The target is the bacterial UPF0235 protein SULAZ_1705.

Target sequence: MRIKVKVKPGSSKNEVKKIEENFYEVRCTTIPEKGKANDKVIELMSEYLDVPKSRIKIIKGHSSREKEIEIE

Starting antibody Fv, numbered sequentially along each chain: VH: QVQLVQSGAEVKKPGSSVKVSCKASGGTFSTSSIHWVRQAPGQGLEYLGYINLLINLINYNEKFKGRVTITADKSTSTAYMELSSLRSEDTAVYYCARREADISAIEHLYWGQGTMVTVSS VL: DVVMTQSPLSLPVTLGQPASISCRSSQSLLDSNGNNRLYWFQQRPGQSPRRLIYKGSNRVSGVPDRFSGSGSGTDFTLKISRVEAEDVGVYYCMQSYEDPYTFGQGTKLEIK

Co-folded model of the target and the binder:
Amino acid sequence: MRIKVKVKPGSSKNEVKKIEENFYEVRCTTIPEKGKANDKVIELMSEYLDVPKSRIKIIKGHSSREKEIEIE
Amino acid sequence: QVQLVQSGAEVKKPGSSVKVSCKASGGTFSTSSIHWVRQAPGQGLEYLGYINLLINLINYNEKFKGRVTITADKSTSTAYMELSSLRSEDTAVYYCARREADISAIEHLYWGQGTMVTVSS
Amino acid sequence: DVVMTQSPLSLPVTLGQPASISCRSSQSLLDSNGNNRLYWFQQRPGQSPRRLIYKGSNRVSGVPDRFSGSGSGTDFTLKISRVEAEDVGVYYCMQSYEDPYTFGQGTKLEIK
Repeated sequence: MRIKVKVKPGSSKNEVKKIEENFYEVRCTTIPEKGKANDKVIELMSEYLDVPKSRIKIIKGHSSREKEIEIE
Repeated sequence: QVQLVQSGAEVKKPGSSVKVSCKASGGTFSTSSIHWVRQAPGQGLEYLGYINLLINLINYNEKFKGRVTITADKSTSTAYMELSSLRSEDTAVYYCARREADISAIEHLYWGQGTMVTVSS
Repeated sequence: DVVMTQSPLSLPVTLGQPASISCRSSQSLLDSNGNNRLYWFQQRPGQSPRRLIYKGSNRVSGVPDRFSGSGSGTDFTLKISRVEAEDVGVYYCMQSYEDPYTFGQGTKLEIK
């Protein structure tokens, strides 16, 4: 199953919003650092969706604010 | 405000199936996850699996894969767990538990009252 | 599967005295946001379980402040500063880091 995510780093709070079917906006408080930003997106999506972190992978947009996530 | 009401106790023969219902009220069912847990008499809690209605994901504990089917009906706000090929060791209280999607809601997990399933010949 | 090991499995305690329950996981439960995917549940006799602590140390609203969770990574502790009669029951830790979610064996708290 695939979900699109738009990331807004350096936000005032950690927050996940559903924008439309299979598209979410992720606000995180951390300033982007390669690799660490992706881990934080995975953790926030894991908590929001109530699914284990191990089921969530970024498959596209590793260096982009527009990412594609696969949940298996 | 959030409530989960489960179907009543059942007595089943080995080799048959049981389907336990879990009707939700309050909150928003269609964005919830419903978890299933069981507890054999005098024993600890054992996780069966879940359905995540926000993303339509179903996951099973590998131990029960092939025997457990988890479903939901959004129109009646009801989740179901069906266990097939029943054995005496499946005798347990079966619980449903609900969490709504939202980081702020992560602290709360609402439990049904439990459904006793007895498997005996 | 992540193995969750509780000790002790039986905990007789005198009213008003502290109690401490240990939970250890076979792998770290700490995520990259600094959250431990570890929960504590209480099951009073004849009742459904209820969540006491989420993310290792956060008390659920309405849980008395005599309950506290601590620890990180693989080692976690639930403490009750002064045990009351209503605290009788079985306590479980649970991890949600990896499928399947798994529980500890339970710790039965009794008043002696």

Every structure and binding outcome here is computationally predicted, not measured.

## Round 1

What do heavy A101S and light R37M do to the starting template?

Result: The calculation disfavors the pair. Heavy Ser101 gains a hydrogen bond to the backbone of target Tyr48, but light Met37 loses arginine's salt bridge to target Glu43 and hydrogen bond to Ser46. That loss probably outweighs the gain.

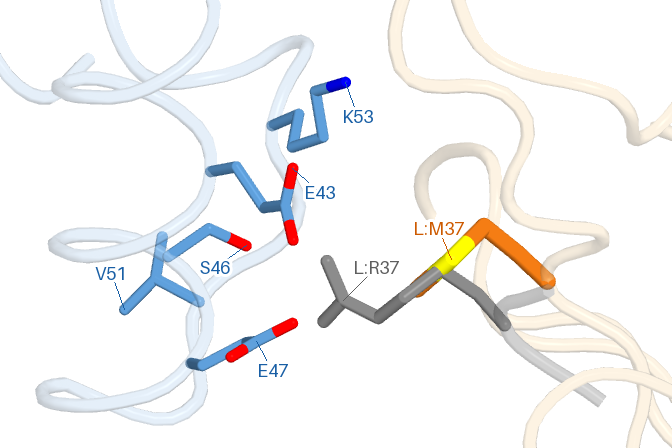
Light R37M near target Glu43 and Ser46, with the old side chain gray, the new one orange and target residues blue. The close-ups each come from a single predicted structure, whose polar contacts are dashed; the text goes by what most predictions agree on, which may be fewer bonds.

## Round 2

How do heavy N52V and light Y101R fare?

Result: They are strongly favored and enter the template. Heavy Val52 trades a backbone hydrogen bond with target Leu49 for nonpolar contact. Light Tyr101 rests against target Pro52, whereas arginine forms a salt bridge and a backbone hydrogen bond with Asp50. Either replacement may contribute.

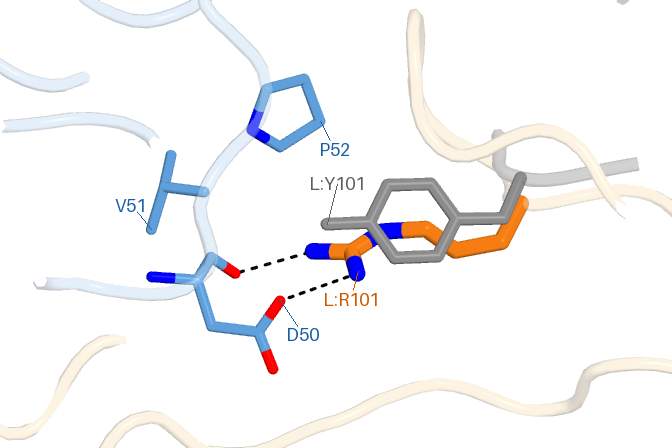
Light Y101R beside target Asp50 and Pro52.

## Round 3

What follows from heavy S33A with light D99K?

Result: This variant is strongly disfavored. Heavy Ala33 cannot keep serine's hydrogen bond to target Asp50, and light Lys99 turns a salt bridge with target Arg55 into likely repulsion. The binder also shifts on the target.

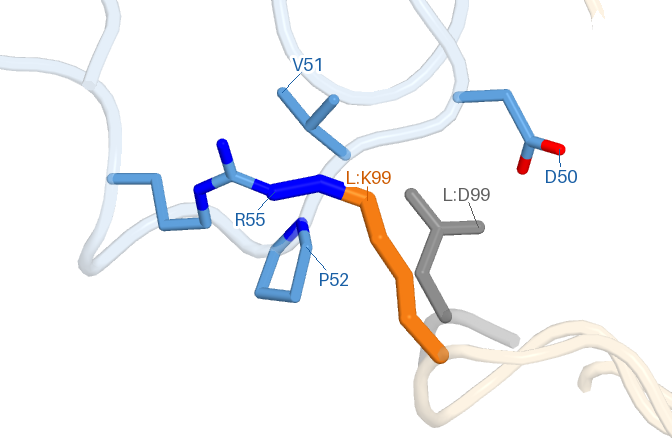
Light D99K near target Pro52 and Arg55, with the old binder laid onto the new pose.

## Round 4

How do heavy S33I and L54E compare with the template?

Result: The calculation favors them, and both carry forward. Heavy Ile33 gives up the hydrogen bond to target Asp50 but lies against both it and Leu49. Heavy Glu54 keeps leucine's contacts with target Tyr24 and Tyr48, adds hydrogen bonds to both and reaches Lys18. A carboxylate plausibly suits these tyrosine hydroxyls.

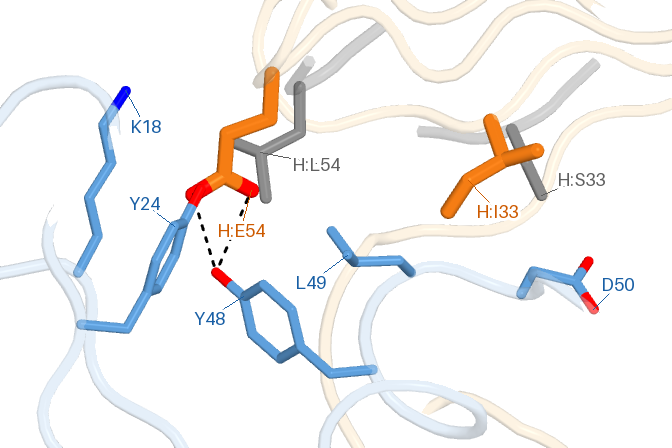
Heavy L54E and S33I with target Tyr24, Tyr48, Leu49 and Asp50.

## Round 5

What happens with heavy I33V and light D99W?

Result: The pair is heavily disfavored. No reliable placement emerges, so new contacts cannot be read. Tryptophan cannot preserve the salt bridge from light Asp99 to target Arg55, which is one possible cause.

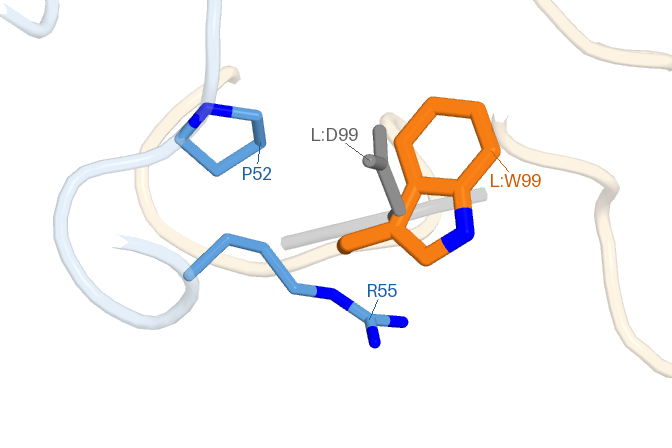
Light D99W with target Pro52 and Arg55.

## Round 6

What if heavy I33V accompanies heavy Y50P?

Result: The calculation strongly disfavors this combination. Heavy Val33 still meets target Asp50 but no longer Leu49. Heavy Tyr50 only grazes the target, yet proline there may distort the binder's backbone. Heavy Arg99 also loses its salt bridge to target Asp50.

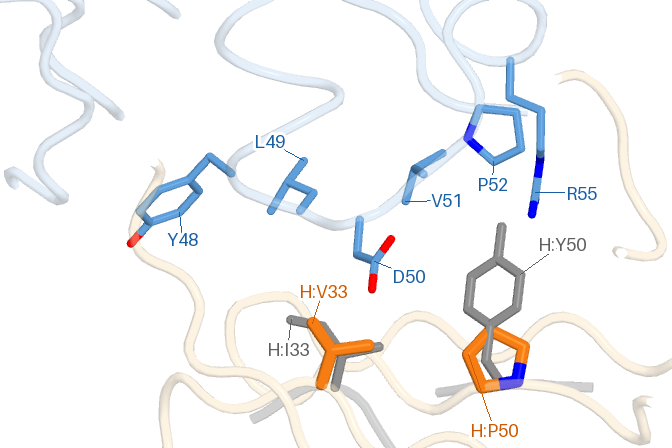
Heavy I33V and Y50P near target Leu49, Asp50 and Pro52.

## Round 7

Where do light S32P and R101Q lead?

Result: They are sharply disfavored. Light Pro32 drops serine's hydrogen bond to target Lys53, while neutral light Gln101 loses arginine's hold on target Asp50. Both losses could matter.

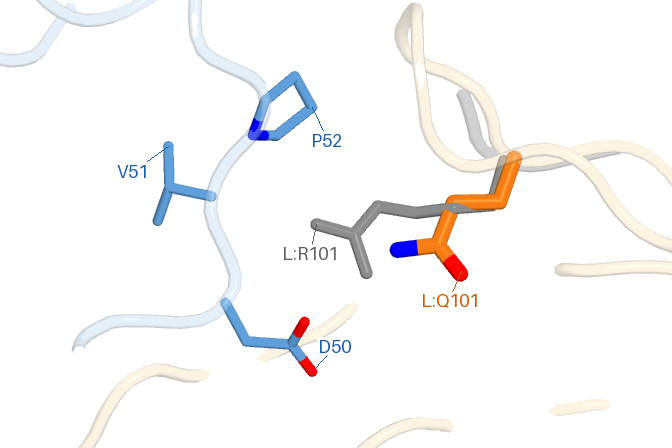
Light R101Q beside target Asp50.

## Round 8

What is the effect of heavy I103K with light D31W?

Result: The calculation has no clear preference, and the template stays. Heavy Lys103 leaves the patch that isoleucine covers: target Glu15, Val16, Leu44 and Tyr48. Light Trp31 keeps contact with target Lys53 and spreads over Glu43, Ser46 and Glu47, perhaps compensating.

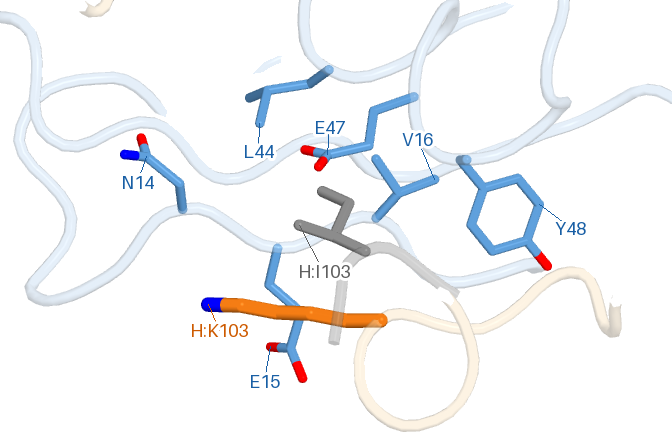
Heavy I103K near target Asn14, Val16, Leu44 and Tyr48.

## Round 9

How about heavy A101S and I103F?

Result: They are neither favored nor disfavored, and are not kept. Heavy Ser101 touches target Tyr48 as alanine does. Heavy Phe103 covers isoleucine's patch and extends to target Asn14 and Glu47, without evident benefit.

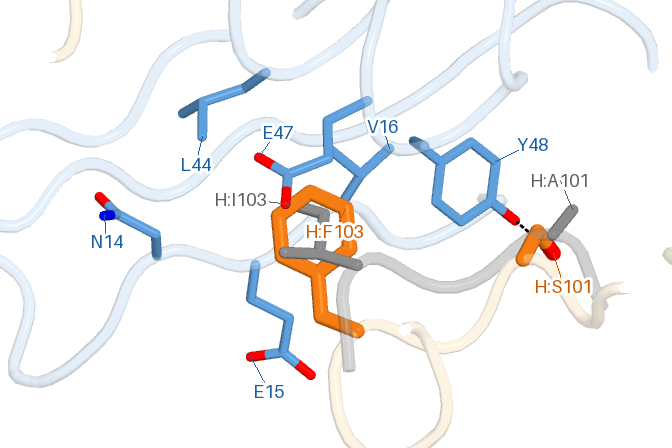
Heavy I103F and A101S with target Val16, Leu44 and Tyr48.

## Round 10

What comes of light Y97D and R101N?

Result: The pair is disfavored. Light position 97 only brushes the target with either side chain. Light Asn101 loses arginine's salt bridge and backbone hydrogen bond to target Asp50, the likelier cause given round 7.

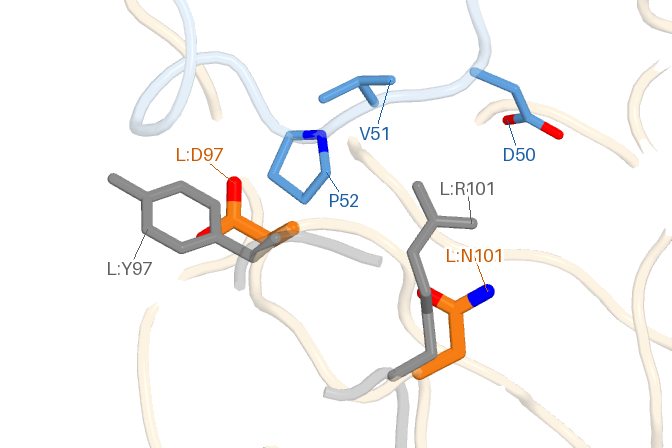
Light R101N and Y97D near target Asp50 and Pro52.

## Round 11

How does the template respond to heavy I103Y and light E98H?

Result: The calculation strongly disfavors them. Heavy Tyr103 gains a hydrogen bond to target Glu47 but leaves Leu44, and light His98 loses glutamate's hydrogen bond to target Ser54. Heavy Glu54 also parts from target Tyr48, so the cost may be spread out.

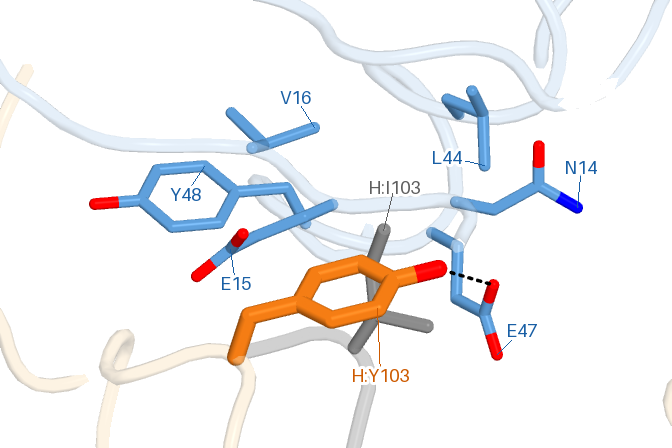
Heavy I103Y among target Leu44, Glu47 and Tyr48.

## Round 12

What do heavy H35N and I103H bring?

Result: These replacements are disfavored. Heavy Asn35 lacks histidine's hydrogen bond to target Asp50. Heavy His103 exchanges isoleucine's largely nonpolar patch for a hydrogen bond to target Glu47, apparently too little to offset the losses.

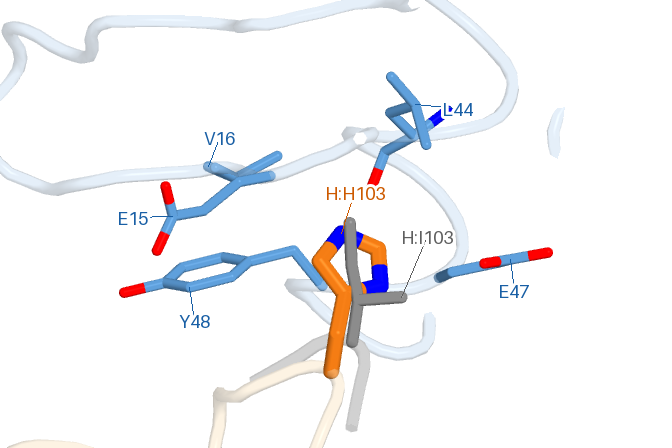
Heavy I103H near target Val16, Leu44 and Glu47.

## Round 13

How are heavy E54V and A101Y received?

Result: Together they are heavily disfavored. Heavy Val54 touches only target Tyr24, forfeiting glutamate's hydrogen bonds to the tyrosines. Heavy Tyr101 meets target Tyr48 as alanine does, but its bulk may disturb the loop, where heavy Arg99 loses its salt bridge to target Asp50.

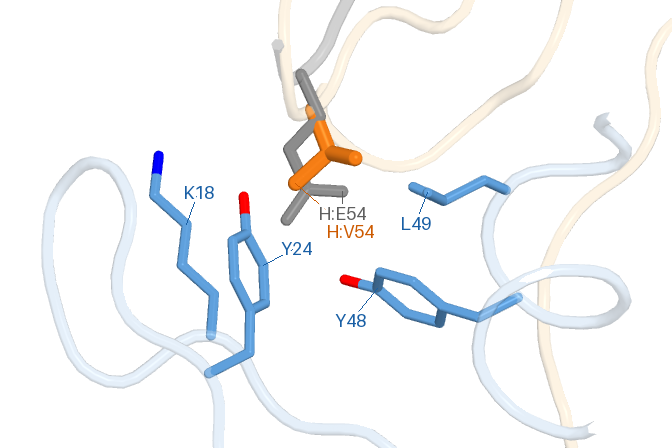
Heavy E54V with target Lys18, Tyr24 and Tyr48.

## Round 14

What about heavy L57M and R99Y?

Result: The calculation disfavors them by a wide margin. The modelled complex is too uncertain to show new contacts. In the template, heavy Leu57 touches target Val51, while heavy Arg99 pairs with target Asp50 and hydrogen-bonds to the backbones of Glu47 and Tyr48. Removing that arginine is the likelier problem.

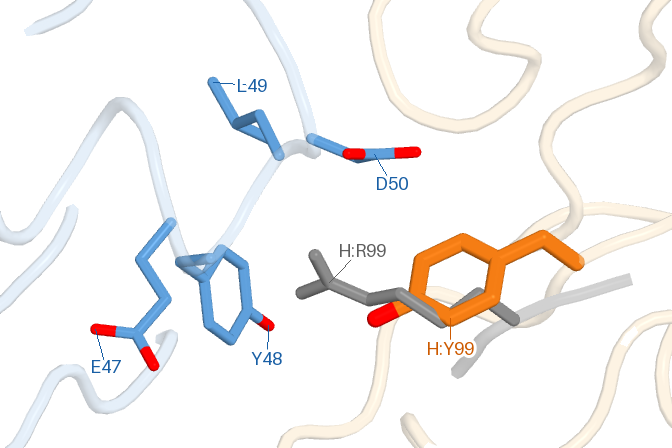
Heavy R99Y with target Glu47, Tyr48 and Asp50.

## Round 15

What happens with heavy L57F and E100F?

Result: The variant is favored and becomes the template. Heavy Phe57 keeps leucine's contact with target Val51 and also reaches Arg55, Ile71 and Glu72. Heavy Phe100 merely skims target Tyr48, replacing a glutamate without stable contact, while heavy Asp102 gains a backbone-to-backbone hydrogen bond with that tyrosine. Wider packing, an adjusted loop or both may help.

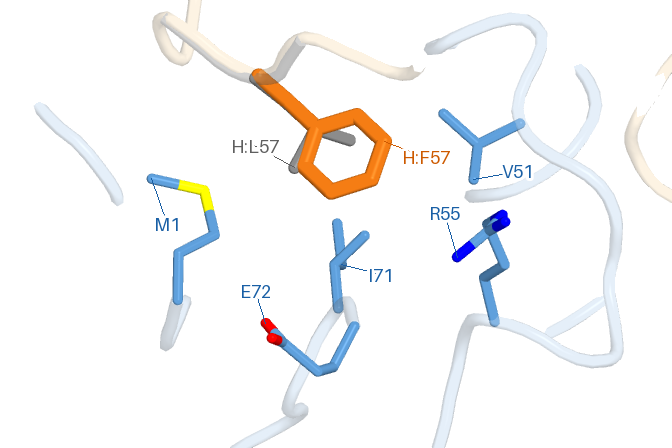
Heavy L57F near target Val51, Arg55, Ile71 and Glu72.

## Round 16

How do light N33D and N35H fare?

Result: The calculation is about indifferent, so the template stays. Both asparagines' hydrogen bonds to target Glu43 disappear. Light Asp33 sits near the like charges of target Glu43 and Glu47, and light His35 hardly reaches the latter. The contacts do not explain why this is tolerated.

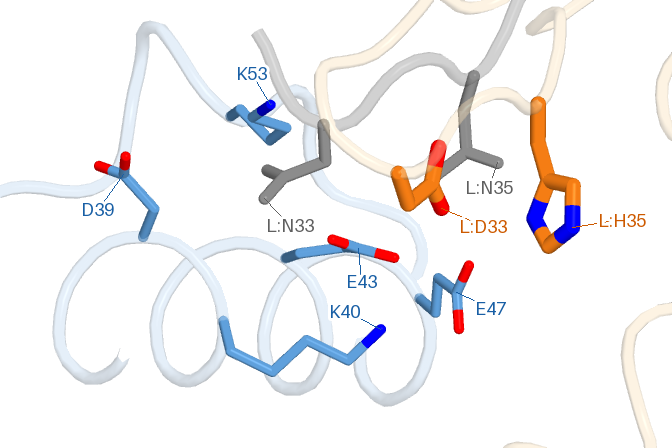
Light N33D and N35H near target Glu43, Glu47 and Lys53.

## What the predictions favor

The best design comes from round 15 and is strongly favored over the start. It carries heavy S33I, N52V, L54E, L57F and E100F, plus light Y101R.

Its sequence: VH: QVQLVQSGAEVKKPGSSVKVSCKASGGTFSTSIIHWVRQAPGQGLEYLGYIVLEINFINYNEKFKGRVTITADKSTSTAYMELSSLRSEDTAVYYCARRFADISAIEHLYWGQGTMVTVSS VL: DVVMTQSPLSLPVTLGQPASISCRSSQSLLDSNGNNRLYWFQQRPGQSPRRLIYKGSNRVSGVPDRFSGSGSGTDFTLKISRVEAEDVGVYYCMQSYEDPRTFGQGTKLEIK

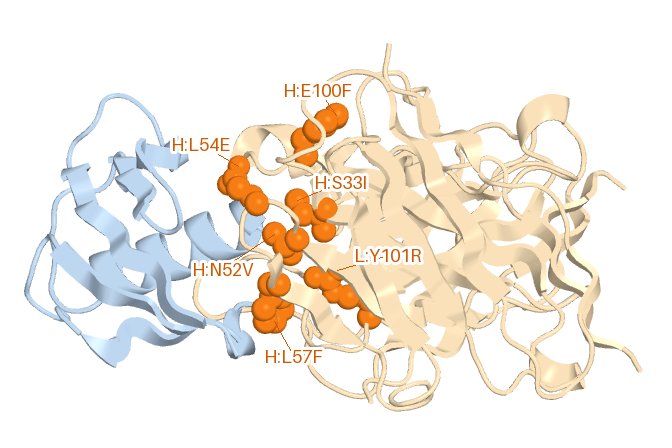
The whole final complex, with the target pale blue, the binder pale orange and side chains that differ from the start as orange spheres.

Because replacements come in pairs, individual roles are inferred. The predictions favor surrounding target Asp50 with positive charge and hydrogen bonds from heavy Arg99, light Arg101 and heavy His35. Farther out, they favor acidic side chains: heavy Glu54 at target Tyr24 and Tyr48, light Asp99 at target Arg55, and light Glu98 at target Ser54.

Nonpolar contact completes the modelled interface, with heavy Ile33 and Val52 against target Leu49, and aromatic heavy Phe57 across target Val51 and Ile71. Isoleucine or phenylalanine at heavy 103 covers target Val16 and Leu44, although lysine is tolerated alongside light Trp31. Light positions 33 and 35 also appear forgiving.

The predictions argue against removing the partners of target Asp50, facing target Arg55 with a positive charge, or putting proline at heavy 50. Extra contacts alone do not ensure better predicted binding.